Q: What chemical problem does this site on the Haloarcula DUF7344 domain-containing protein pose?

A: A binder has to cover aromatic and small nonpolar side chains on a mostly helical surface while accommodating the charges around them, many of them acidic.

Q: Here is the target: MNQHEQPAKTPQLSSEQLDTLLRALAAEPRRMIYTYLAEHDSATIAELTDVVVGWTKARGRATDACNWDETRTALHHRHLPVLAAAGIVSYDADQQTATLVSLPPSTAEVLATILELDGETDHGD

And here is the starting 90-residue minibinder: SFEEVLELLEDLLELLRENPDNPDQKKVEDYFRKIAPRVRGEFKLLIARFVAKYERNGGRVDFDEDEKDPNSPLSLLLALMKMVREAIQQ

Co-folded model of the target and the binder:
Amino acid sequence: MNQHEQPAKTPQLSSEQLDTLLRALAAEPRRMIYTYLAEHDSATIAELTDVVVGWTKARGRATDACNWDETRTALHHRHLPVLAAAGIVSYDADQQTATLVSLPPSTAEVLATILELDGETDHGD
Amino acid sequence: SFEEVLELLEDLLELLRENPDNPDQKKVEDYFRKIAPRVRGEFKLLIARFVAKYERNGGRVDFDEDEKDPNSPLSLLLALMKMVREAIQQ
């Protein structure tokens, strides 16, 4: 790595840390969850379910409104635990509330970059 | 482009105003299918929140009551349009 040619500011993560973040954000629902919490800091699982379902429907992927219960179940059992294991959110299953974890600046910059690129990706619409 | 997104949102708003109690749901869905690939970040959040609230409101917008609630479908749609207009002008 040539340090004289680096941009003004770059994220500095180990390869293992980067892999963890990329895996945590490999699913669109988890990207939506992080985007919401980055703006609102905390949310109930119901609020997060609304956001995930609403975006899925906006893209034309949902076939019925009852996907809300299935989506909530997936958030509770899979998506929020995956984000929590990655150190990105704190999920209180008893209160059904997720809160953004205070992240190092390098980690926050990587996550912001991933989300910026995600807005240009489409599943064929 | 943001100009294309604004035009689609204005057409959507007009569609909703023409039939406030029973909009053509397929046309509403078609507008969002066209808008979704053109937006990122905060715009995605407003779209997602609008669609979720719109569906929970029975697939319609209440132009008399929703303007008073900042989280209503109408308020979210107008906030989105305002953000798009600001993005065009910078």

How do they meet?

A: Binder helices 2 and 3 and the loop between them lie against target V51, G54, W55 and A58, with salt bridges to target D50, K57, D118 and E120. All structures and outcomes here are computed predictions, not measurements. Each variant is compared with its parent, the best design so far.

Q: What do binder mutations V39N and A48V do?

A: The variant ranks far worse. In the parent, loop residue V39 touches target W55, and A48 on helix 3 lies against target V51 and W55. The variant has no reliable placement, so lost nonpolar contact and crowding are only inferences.

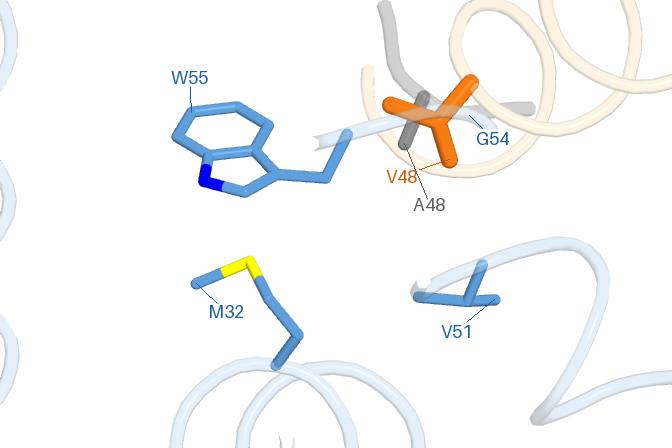
A48V is shown with the old side chain gray, the new one orange, and target M32, V51, G54 and W55 blue. The close-ups each come from a single predicted structure, whose polar contacts are dashed; only those that persist from model to model count as bonds in the text.

Q: What about A48L with V51D?

A: Predicted affinity is much lower. Binder V51, on helix 3, normally covers target G54 and A58, which offer no charge to pair with aspartate, and leucine may overfill the space at 48. No trustworthy pose emerges to confirm either idea.

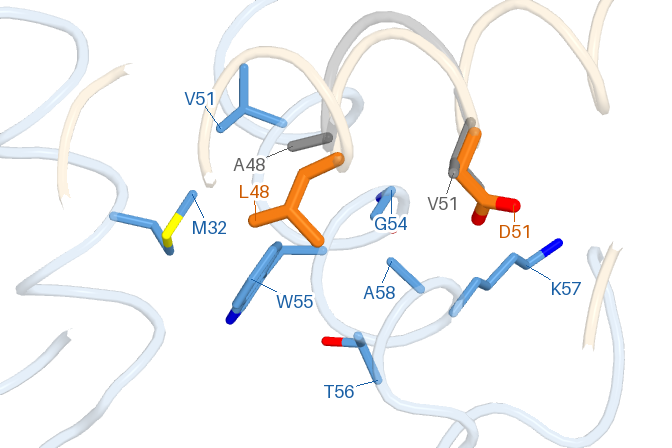
A48L and V51D are overlaid on the parent's pose near target V51, G54, W55 and A58.

Q: And K44A with E55D, both on helix 3?

A: The pair is predicted to be harmless, ranking about level, and the parent stays. A44 gives up the salt bridge to target D118 but still touches W55, while D55 preserves the bridge to target K57. New contacts, including a bridge from binder K53 to target D50, may offset the loss.

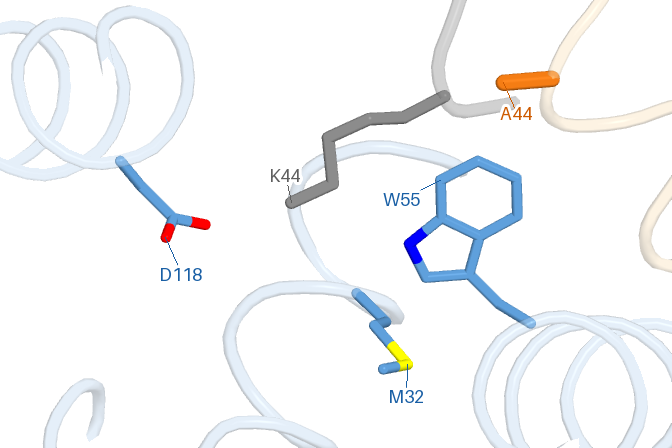
K44A is shown with target M32, W55 and D118.

Q: How do A48I and V51F fare?

A: They underperform badly in silico. Both add bulk where the parent sits close against the target helix bearing G54, W55 and A58. Crowding is plausible, though the variant cannot be placed with confidence.

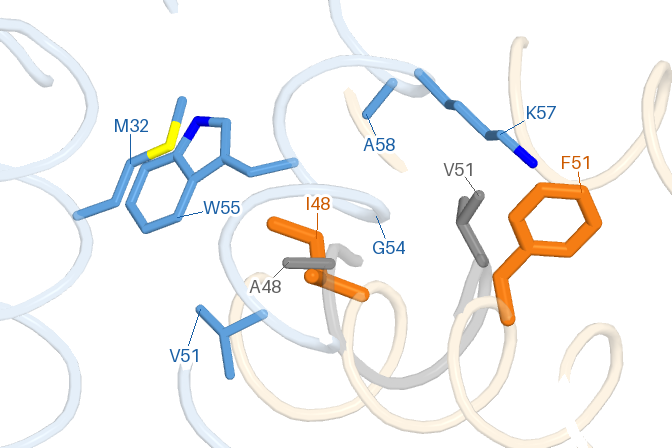
A48I and V51F appear beside target V51, G54, W55 and A58.

Q: What if E55D comes with K44M?

A: That is predicted to destabilize the complex greatly. D55 still pairs with target K57, while M44 touches target Y36 and W55 without the D118 bridge. The binder shifts, its I47 leaving target W55 and its R40 losing a hydrogen bond to the target E116 backbone. Since E55D is tolerated alongside alanine at 44, methionine is the likely cause.

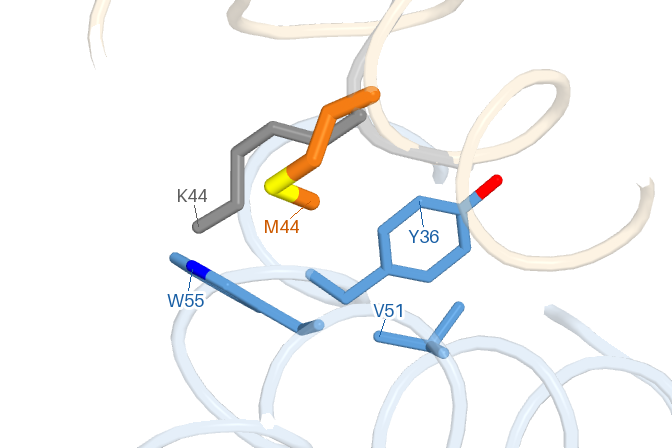
K44M is shown near target Y36, V51 and W55, with the parent overlaid on the new pose.

Q: What happens with R33Q and V51T?

A: The variant ranks worse. On helix 2, position 33 trades a backbone-to-backbone hydrogen bond with target A58 for contact with R59 and G60. Binder T51 keeps target G54 and A58 and adds K57. Either the lost bond or a hydroxyl in a nonpolar contact could be responsible.

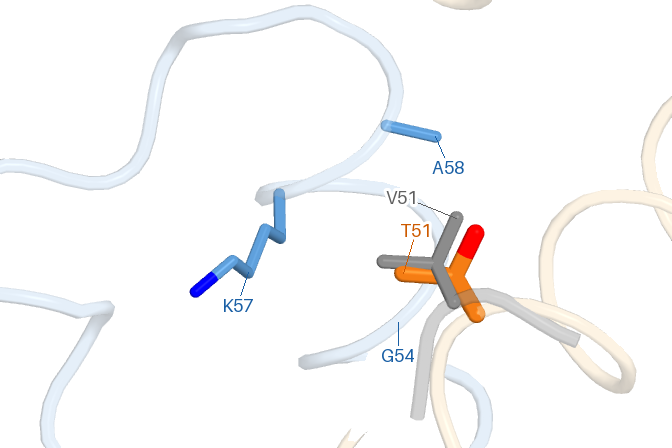
V51T is shown with target G54, K57 and A58.

Q: And R33V with R40N?

A: Predicted affinity is lower. V33 retains the backbone bond to target A58. In the loop, R40 reaches target E116, G119 and E120, pairing with the last, whereas the shorter N40 finds no lasting partner. Binder A36 also loses target R59, and binder K44 its D118 bridge. These uncompensated losses may explain the drop.

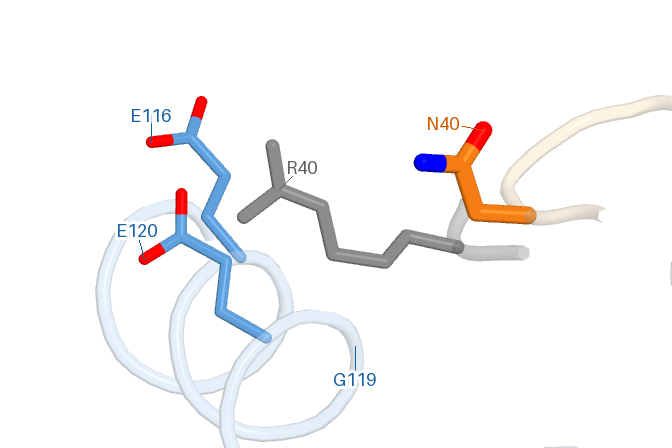
R40N appears with target E116, G119 and E120.

Q: What do A36L and R56N do?

A: Together they are predicted to be very harmful. The parent's A36, on helix 2, nestles against target W55 and R59, and its R56, on helix 3, pairs with target D50. Leucine may not fit and asparagine has no charge, but the variant's contacts are too uncertain to read.

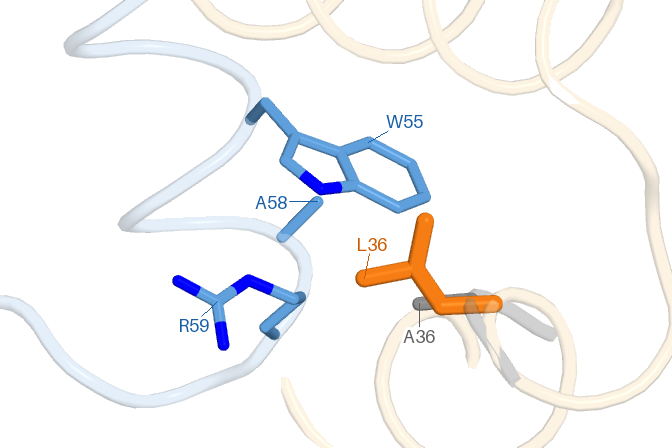
A36L is overlaid on the parent's pose beside target W55, A58 and R59.

Q: How about A36M and V39T?

A: This variant ranks far worse, with no dependable binding pose. Both original residues touch target W55, so a longer chain at 36 and a more polar one at 39 may spoil the fit around that ring.

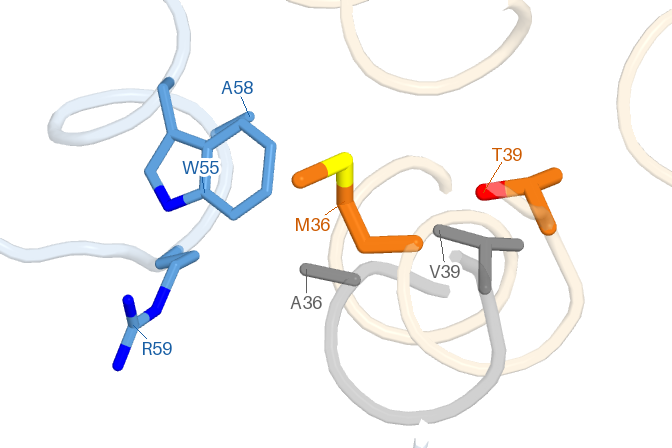
A36M and V39T are shown with target W55, A58 and R59.

Q: What comes of G41K and E42K?

A: They are predicted to destabilize the complex strongly. Loop residue G41 only grazes target T35, while K41 rests on T35 and L115 and hydrogen bonds to the latter's backbone. On helix 3, K42 removes a like-charge approach to target E39 but gains no stable partner. The binder moves, loosening its R40 and A36 contacts, perhaps because the loop needs glycine's flexibility.

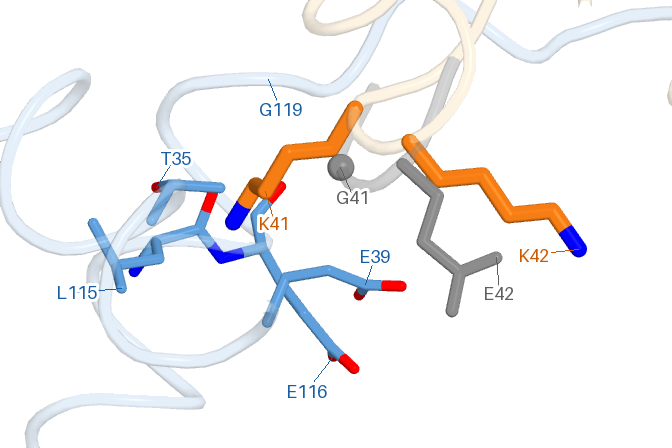
G41K and E42K appear near target T35, E39 and L115.

Q: And K44L with I47M?

A: Predicted affinity is far lower. L44 stays on target W55 without the D118 bridge, but M47, also on helix 3, loses isoleucine's contact with that ring. Binder A36 leaves target W55 and R59 too. Gains at target D122 and W68 apparently cannot make up for this.

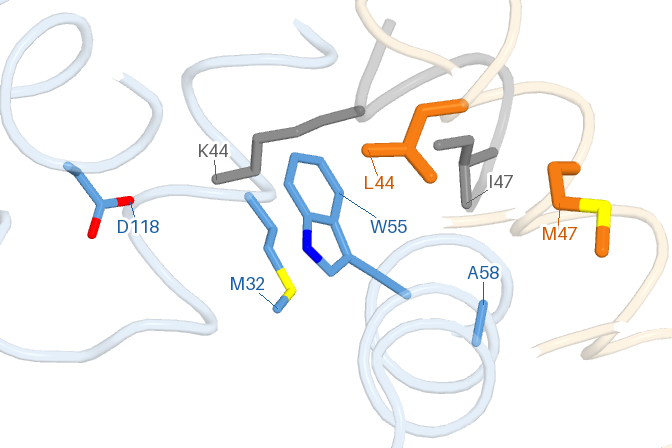
K44L and I47M are shown with target M32, W55, A58 and D118.

Q: What about V51W and R56E?

A: The pair underperforms severely in silico, and its placement is unresolved. By inference, tryptophan is too large for valine's spot over target G54 and A58, and glutamate turns an attraction to target D50 into repulsion.

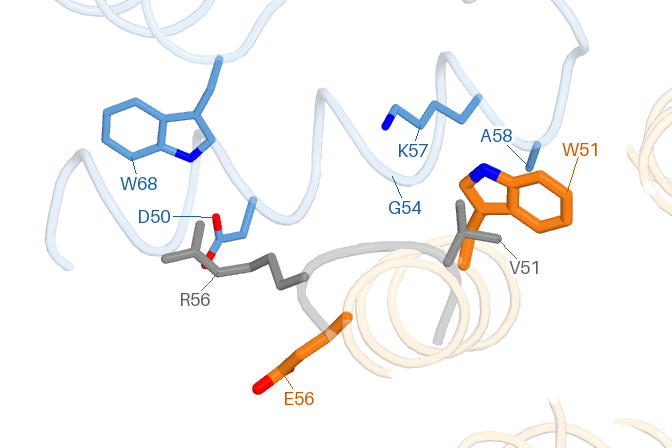
V51W and R56E are overlaid on the parent's pose near target D50, G54, A58 and W68.

Q: What do R40Y and A52S do?

A: This variant ranks better and becomes the parent. On helix 3, S52 keeps alanine's contact with target D50 and adds a hydrogen bond, as suits a small hydroxyl beside a carboxylate. Y40 gives up arginine's contacts without settling on new ones. Elsewhere, binder E42 hydrogen bonds to target H40, binder R49 meets target V51 and binder A36 meets target A58, while the binder's K44 and R56 salt bridges disappear. The serine bond is an appealing explanation, but neither mutation is tested alone.

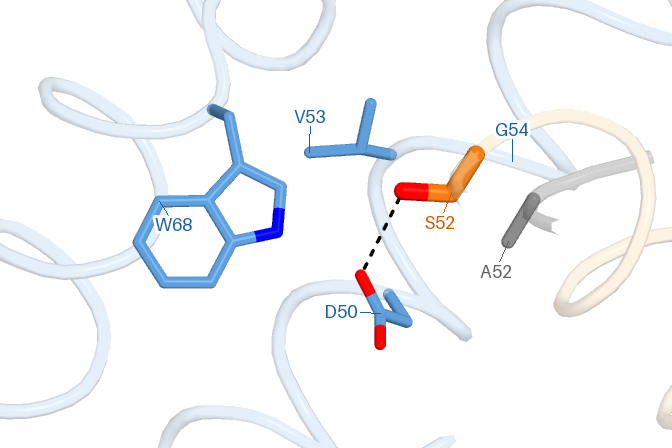
A52S is shown with target D50, V53, G54 and W68.

Q: On that parent, how do K44V and R56Y fare?

A: They are predicted to be highly harmful. The parent's K44 lies along target M32 and W55, and its R56 against target W68. Branched valine and rigid tyrosine may substitute poorly for these flexible, positive chains, though there is no convincing pose to inspect.

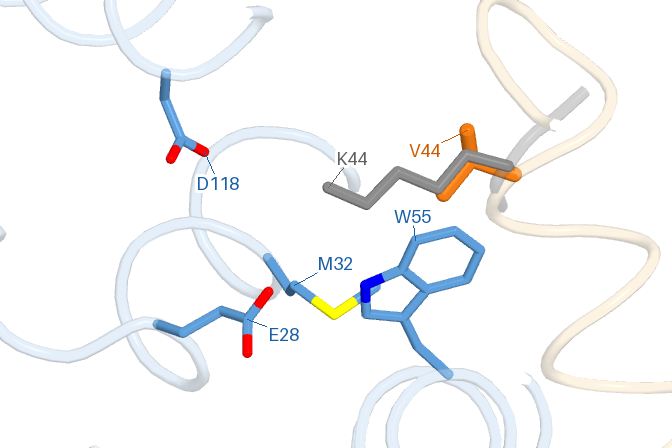
K44V is overlaid on the parent's pose beside target E28, M32, W55 and D118.

Q: And L45F with Q89A?

A: Predicted affinity is higher, and both carry forward into the new parent. On helix 3, L45 touches target T35 and Y36; the broader phenylalanine keeps both and reaches target E39 and V51. Position 89, on helix 4, has no persistent target contact either way. Fuller packing by F45 is thus the likelier cause, although it is not isolated.

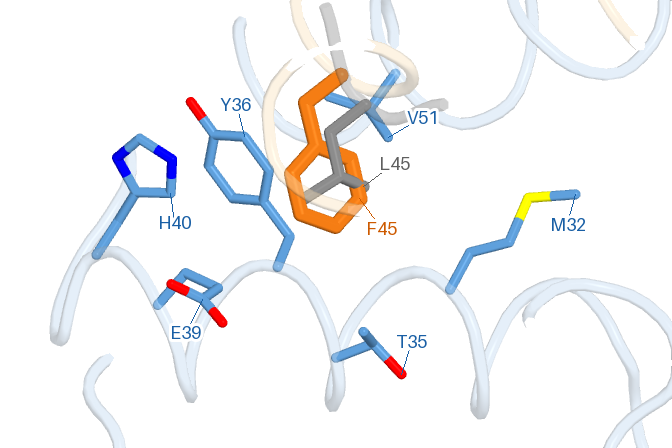
L45F appears among target T35, Y36, E39 and V51.

Q: What happens with K44T and E55H?

A: The variant ranks worse, so the parent stays. T44 still touches target W55 but lacks the bridge that lysine now makes to target E120. Likewise, H55 touches target K57 without glutamate's charge pairing. Binder I47 leaves target W55, and binder R56 replaces K53 as the partner of target D50. Weaker electrostatics and looser packing may both contribute.

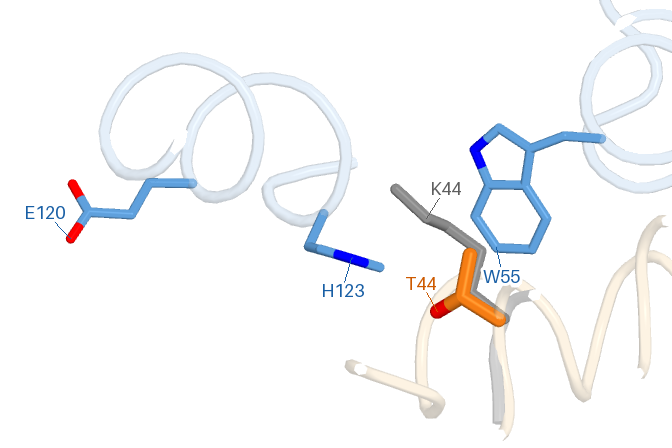
K44T is shown with target W55, E120 and H123.

Q: Which design is best overall?

A: The one carrying R40Y, L45F, A52S and Q89A, which ranks far better than the start and has a confidently predicted interface. Its sequence is: SFEEVLELLEDLLELLRENPDNPDQKKVEDYFRKIAPRVYGEFKFLIARFVSKYERNGGRVDFDEDEKDPNSPLSLLLALMKMVREAIAQ

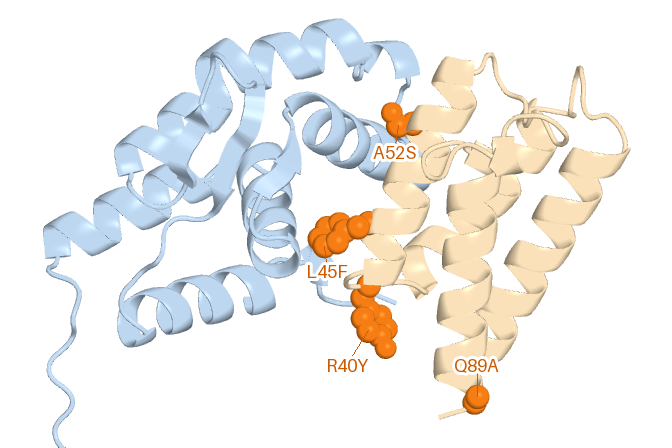
The whole final complex shows the target in pale blue and the binder in pale orange, with side chains that differ from the start as orange spheres.

Q: So what does this target want from a binder?

A: The predictions favor a close fit around target W55, supplied by binder A36, V39, I47, A48 and the long chain of K44. They favor alanine at binder positions 36 and 48 and valine at 51, over target G54. There is room for an aromatic ring at binder 45, against target T35, Y36, E39 and V51.

Around that core, they favor matched polar partners: binder S52 and K53 for target D50, an acid at binder 55 for target K57, binder E42 for target H40, and binder K44 for target E120. Individual salt bridges seem negotiable, since some vanish in variants that rank as well or better.

The predictions disfavor variants with more bulk at binder 36, 48 or 51, polar residues at 39 or 51, lysines at 41 and 42, or methionine, leucine, valine or threonine at 44. Because the mutations come in pairs, these warnings are firmer for the combinations than for any single residue.